# Side-chain replacements in a minibinder against the sorting nexin-10 PX domain

The target was the PX domain of human sorting nexin-10.

Target sequence: FVSVWVRDPRIQKEDFWHSYIDYEICIHTNSMCFTMKTSCVRRRYREFVWLRQRLQSNALLVQLPELPSKNLFFNMNNRQHVDQRRQGLEDFLRKVLQNALLLSDSSLHLFLQSHLNS

Starting binder, 63 residues: MSEEIERLFAVIARAMARTPPGRLPPKADVYREARRRGVSEETINAAVINVDDVRPEVRRLRQ

The two are predicted to dock like this:
């Protein structure tokens, strides 16, 4: 099994023009596909888009789950919108990890357990 | 609530379209125009702003 959660959304402000939200992504697993049984990394929405694109390119016949829509200019004070996106990202990863054809994908392992940006 | 965010997005996209490539519009000009269009200062300050998100619309406006 692989359990995944997406939690702790945080705003990262590089400057007025370059802000984004990232999320803590943790897994717990007994699967031999993964090097670490428990790990946490932080990822931003753009990295989920990268992951989905990589998974699709490596599995042309698999229908991938959808990502939550990209809401432009999030208002961090709108907790309902922030939580809706967080939940949608968690749902995406849970569906990906339920598909045995995707578990060996190297981009998925980089996304979940690497501290290097892709 | 998204109406103010949509107005802010449009203000930023139009300001960037009028600005030479490789430069960003002055922050003060964006604040002034957004306020004129009814975007509260509170909304401007709480928005998570990233110019990469407006780039497609800026390209459209420049065509």
């Amino acid at each position: 099994f692989v359990s995944v959660w997406v939690r702790d959304p945080r705003i990262q402000k590089e400057d007025f023009w370059h802000s984004y939200i990232d999320y803590e992504i943790c897994i717990h697993t007994n699967s031999m596909c993964f090097t670490m049984k428990t790990s946490c990394v932080r990822r931003r929405y753009r990295e989920f888009v990268w992951l989905r694109q990589r998974l699709q390119s490596n599995a042309l016949l698999v229908q991938l789950p959808e990502l939550p829509s990209k809401n432009l200019f999030f208002n961090m004070n709108n907790r309902q919108h922030v939580d809706q996106r967080r939940q949608g990202l968690e749902d995406f990863l849970r569906k990906v990890l339920q598909n045995a054809l995707l578990l060996s994908d190297s981009s998925l392992h980089l996304f979940l357990q690497s501290h290097l940006n892709s | 609530m998204s109406e103010e965010i949509e107005r802010l997005f449009a203000v930023i996209a139009r300001a960037m379209a009028r600005t030479p490539p490789g430069r960003l519009p002055p922050k003060a000009d964006v604040y002034r125009e957004a306020r004129r269009r009814g975007v509260s200062e509170e909304t401007i300050n709480a928005a998570v702003i990233n110019v990469d998100d407006v780039r497609p619309e800026v390209r459209r406006l420049r065509q």

The site was built mainly from loops, which carried target residues F16, W17, K70 and L72 through N77. Target strands supplied I11, K13 and H18 through I21, and a helix supplied R46. All structures and binding outcomes described here were computed, and none was measured experimentally. Each candidate was made from, and compared with, the best design so far, termed the current lead.

## Candidate 1: A46G

The A46G variant showed better predicted binding than the starting design and became the current lead. In binder helix 3, A46 had formed a backbone hydrogen bond with target M76 and rested against target N77. Glycine kept the bond but gave up the packing. Elsewhere, binder I5 reached target N75, and binder M16 and P25 made new contacts with target W17, while binder L8 and I12 left target F73 and binder V30 left W17. Removing the methyl group may have let the binder settle differently against the target loops.

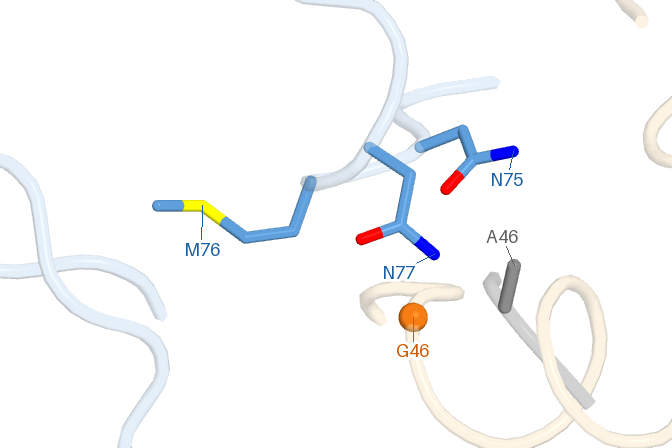
A46G beside target N75, M76 and N77, with the old side chain in gray, the new one in orange and target residues in blue. Only one of the repeated predictions is pictured each time, with dashes for its possible hydrogen bonds; the discussion ignores those that don't recur across predictions.

## Candidate 2: I5T, I49A and E57L

Set against the current lead, this variant was far inferior in predicted binding and was discarded. In the lead, binder I5 contacted target F73 and N75, binder I49 lay against target F16 and W17, and binder E57 met target L72. The variant could not be placed reliably on the target. Shortening I49 plausibly removed nonpolar contact with the aromatic rings, although the replacements were not separated.

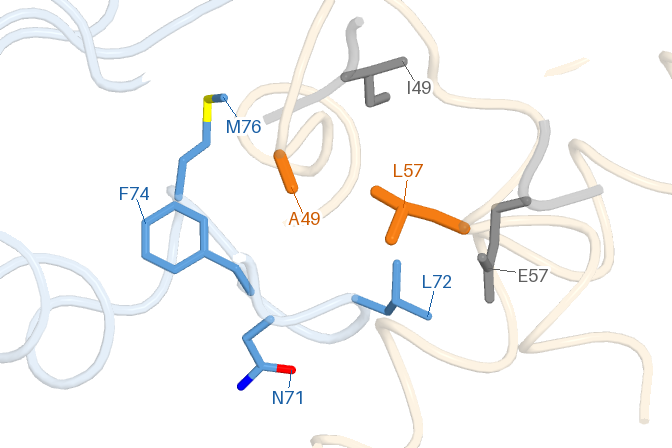
I49A and E57L with target N71, L72, F74 and M76, the old binder superimposed on the new pose.

## Candidate 3: I5T and K27P

With I5T and K27P, the binder was predicted to rank above the current lead, and both replacements were carried forward. In binder helix 1, threonine exchanged isoleucine's packing against target F73 and N75 for a hydrogen bond to N75, a suitable partner for a hydroxyl group. In helix 2, proline retained lysine's contact with target F16. Binder T43 also gained a backbone hydrogen bond to target N75. Neither replacement could be credited alone, but I5T now seemed an unlikely sole cause of the preceding loss.

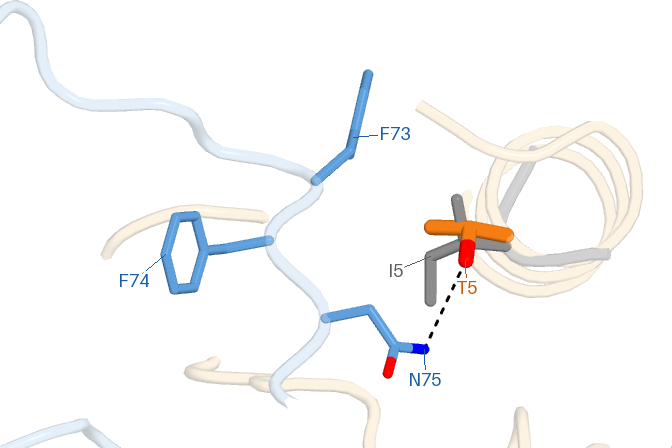
I5T beside target F73, F74 and N75.

## Candidate 4: Y31K and E42A

This variant showed essentially unchanged predicted binding, so the current lead stayed. In binder helix 2, K31 reached target F16, whereas tyrosine had made no consistent contact. In helix 3, A42 preserved a backbone hydrogen bond to target N77, which required no glutamate side chain. New contacts elsewhere with target K13 and F73 accompanied loss of the salt bridge between binder D52 and target R46.

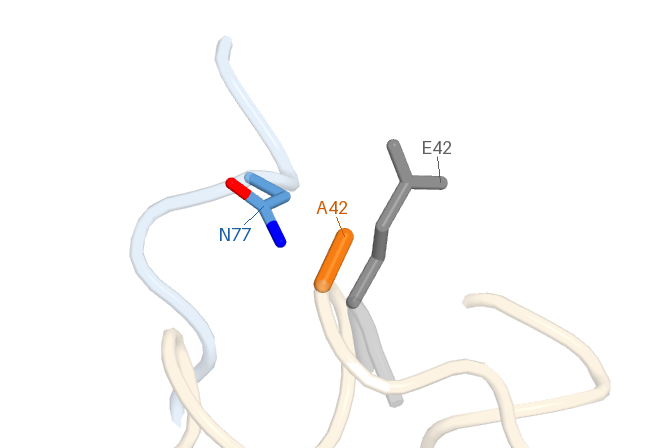
E42A beside target N77.

## Candidate 5: G46Y

Compared with the current lead, G46Y was far inferior in computed binding and was not retained. Binder G46 had been hydrogen-bonded to the backbone of target M76, but with tyrosine no dependable bound arrangement emerged. Such a close approach between main chains probably left too little room for an aromatic ring.

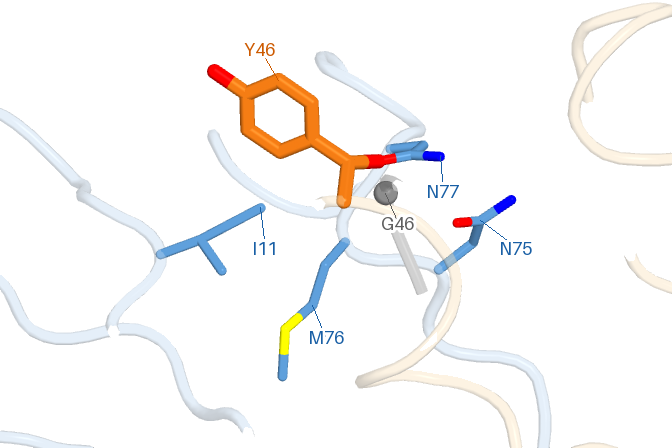
G46Y with target I11, N75, M76 and N77.

## Candidate 6: V51A and D53E

With V51A and D53E, both in helix 4, the binder was predicted to rank alongside the current lead, which was kept. Binder A51 maintained the backbone hydrogen bond with target W17, and its packing shifted from target H18 to W17. Binder E53 preserved aspartate's salt bridge with target K70 and contact with target L72, suggesting that either acid fitted. A salt bridge formed between binder R62 and target E14, while that between binder D52 and target R46 disappeared.

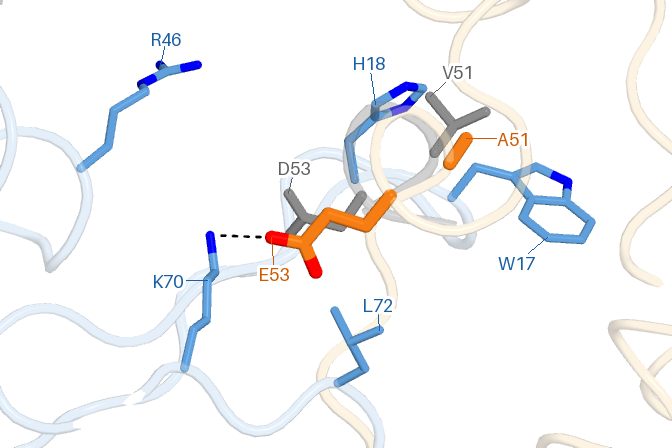
D53E and V51A with target W17, H18, R46, K70 and L72.

## Candidate 7: E42A and E57L

This variant showed about the same modelled binding as the current lead and was not adopted. Binder A42 again held the backbone hydrogen bond to target N77. In binder helix 4, L57 lay against target L72 as glutamate had, so making this contact fully nonpolar brought no evident advantage in this pairing.

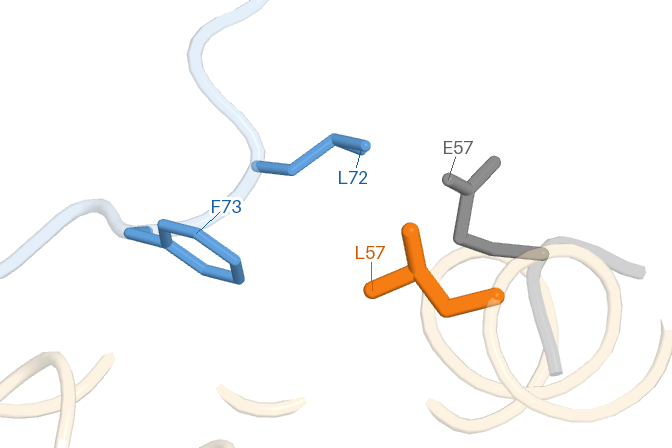
E57L beside target L72 and F73.

## Candidate 8: A17L, P27G and V58A

Set against the current lead, this variant was indistinguishable in predicted binding, and the lead stood. Binder positions 17 and 58 had no persistent target contact before or after replacement. Binder P27 had packed against target F16, whereas glycine only grazed target F16 and W17. The proline contact therefore appeared dispensable, although new interactions of binder R62 with target E14 and H18 might have compensated.

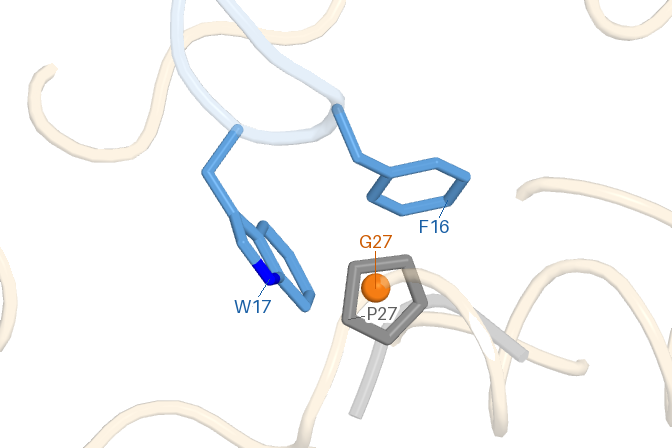
P27G beside target F16 and W17.

## Candidate 9: F9L, A17R and E57I

With these replacements, the binder was expected to rank level with the current lead, and none was kept. In binder helix 1, L9 preserved phenylalanine's contact with target F73, suggesting that an aliphatic group could serve there, and R17 stayed out of the interface. Binder I57 added target F73 to the existing contact with target L72. More of helix 1 also met F73, but binder T5 lost its hydrogen bond to target N75, and binder D52 its salt bridge with target R46.

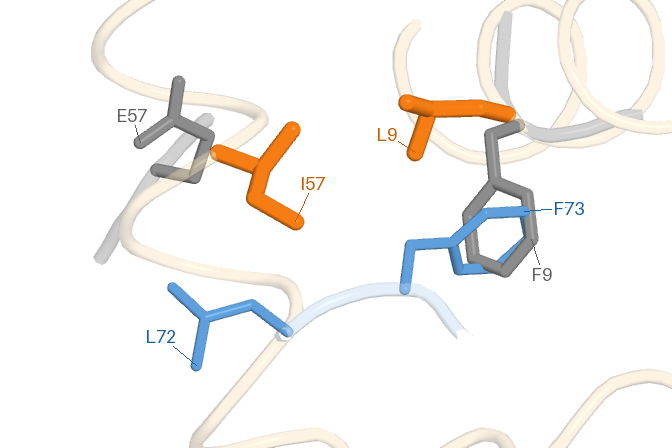
E57I and F9L with target L72 and F73, the old binder overlaid on the new pose.

## Candidate 10: G46N and A47Y

This variant showed poorer predicted binding than the current lead and was set aside. Binder N46 kept the backbone bond with target M76 and added packing against target N77. In the following binder loop, A47 had only brushed the target, whereas tyrosine lay against target F73, F74 and N75 and hydrogen-bonded to N75. However, binder T5 and T43 lost their hydrogen bonds to target N75, as did binder E42 to target N77. Added bulk at either position may have displaced these polar contacts.

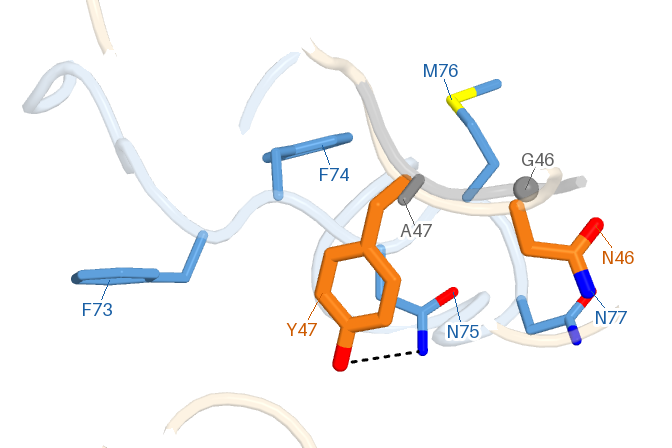
A47Y and G46N with target F73, F74, N75, M76 and N77.

## Candidate 11: E42A, P56E and E57L

Compared with the current lead, this variant was slightly superior in predicted binding, and all three replacements were carried forward. Binder A42 retained the backbone bond to target N77. In binder helix 4, E56 lightly touched target L72, where proline had made no lasting contact, and position 57 moved from target L72 to F73. Binder V54 gained contact with target W17, while contacts with target H18 and R46 were lost.

Because E42A and E57L together had been neutral in candidate 7, the small gain pointed to P56E in this background. Its marginal contact explained little, but removing a proline may have allowed a more regular helix.

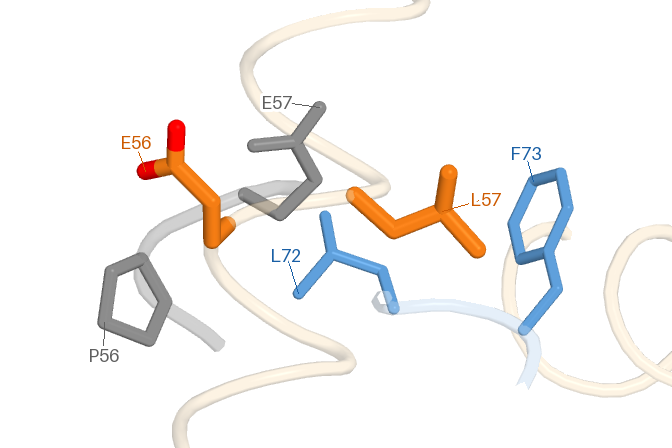
E57L and P56E beside target L72 and F73.

## Candidate 12: L24Y and I49H

With L24Y and I49H, the binder was predicted to rank far below the current lead, which remained in place. Both positions lay in binder loops, with L24 against target W17 and I49 against target F16 and W17. No trustworthy pose was obtained for the variant. Tyrosine may have crowded the tryptophan, or the more polar histidine may have suited the aromatic patch poorly. Both candidates that altered I49 suffered large predicted losses, implicating that position without isolating it.

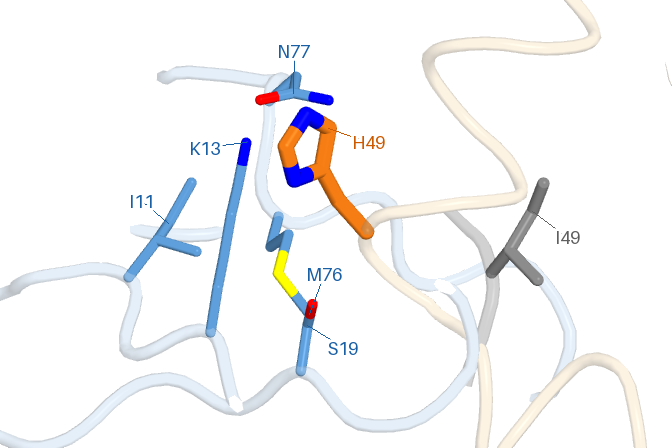
I49H with target I11, K13, S19, M76 and N77, the old binder superimposed on the new pose.

## Candidate 13: I12L and G46A

This variant showed effectively unchanged computed binding and did not replace the current lead. In binder helix 1, L12 kept isoleucine's contact with target W17 and added target F16. Binder A46 held the backbone bond with target M76 and regained packing against target N77, while binder A42 lost its bond to N77. Given candidate 1, a penalty might have been expected. Either I12L offset it or the intervening replacements had made alanine easier to accommodate.

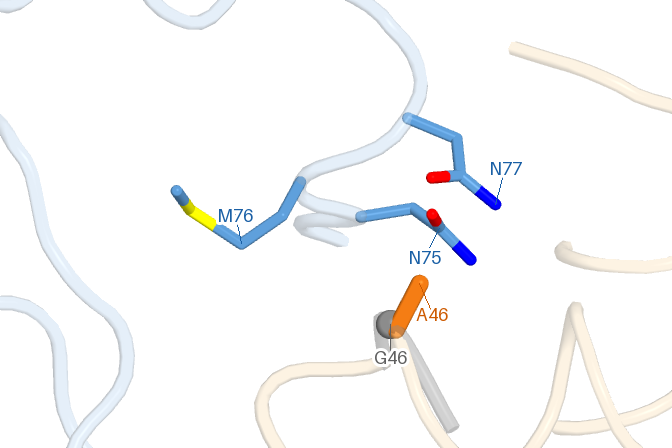
G46A beside target N75, M76 and N77.

## Candidate 14: V54M

Set against the current lead, V54M was indistinguishable in predicted binding and was not kept. In binder helix 4, valine had rested against target W17, whereas the longer methionine only skimmed target W17 and L72. Binder V51 gained packing against target W17 and H18, possibly making up the difference.

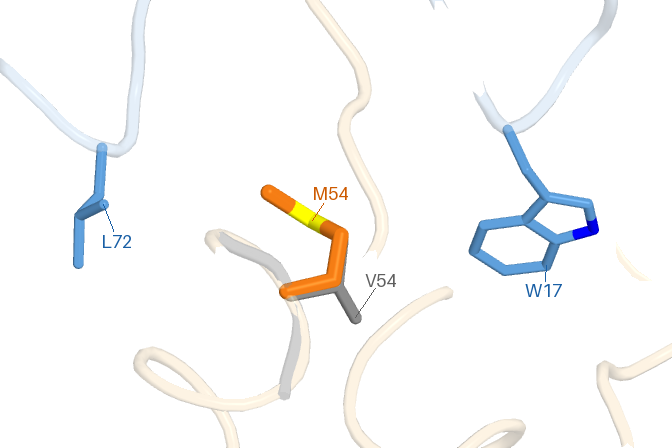
V54M beside target W17 and L72.

## The design carrying I5T, K27P, E42A, G46 in place of A46, P56E and L57 in place of E57

Candidate 11 was the best design overall. Its predicted binding was far better than that of the starting design, and its interface was modelled with moderate confidence.

Final sequence: MSEETERLFAVIARAMARTPPGRLPPPADVYREARRRGVSEATINGAVINVDDVRELVRRLRQ

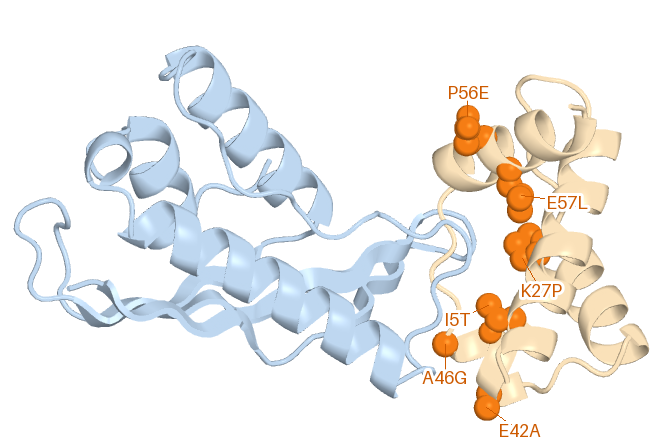
The whole final complex, with the target in pale blue, the binder in pale orange and side chains that differ from the start as orange spheres.

## What the predictions favored

The modelled interface centered on binder residues 42 to 51, which made backbone hydrogen bonds to target K13, W17, S19 and F74 through N77. Within this segment, binder V48 packed among target I11, Y20, I21 and F74, though it was never varied. The predictions favored a small residue at binder position 46, with glycine preferred in the only direct comparison, and supported keeping the branched, nonpolar I49 against target F16 and W17.

Around this center, nonpolar binder residues 12, 16, 24, 25, 27, 30 and 54 covered the same aromatic pair, and binder F9 and L57 met target F73. The best design also paired binder T5 with target N75, placed an acid at binder position 53 opposite target K70, and had no proline at binder position 56.

The predictions disfavored tyrosine at binder position 46, combined enlargement of positions 46 and 47, and combinations that made position 49 smaller or more polar. Extra packing did not reliably improve predicted binding, particularly where existing hydrogen bonds were lost.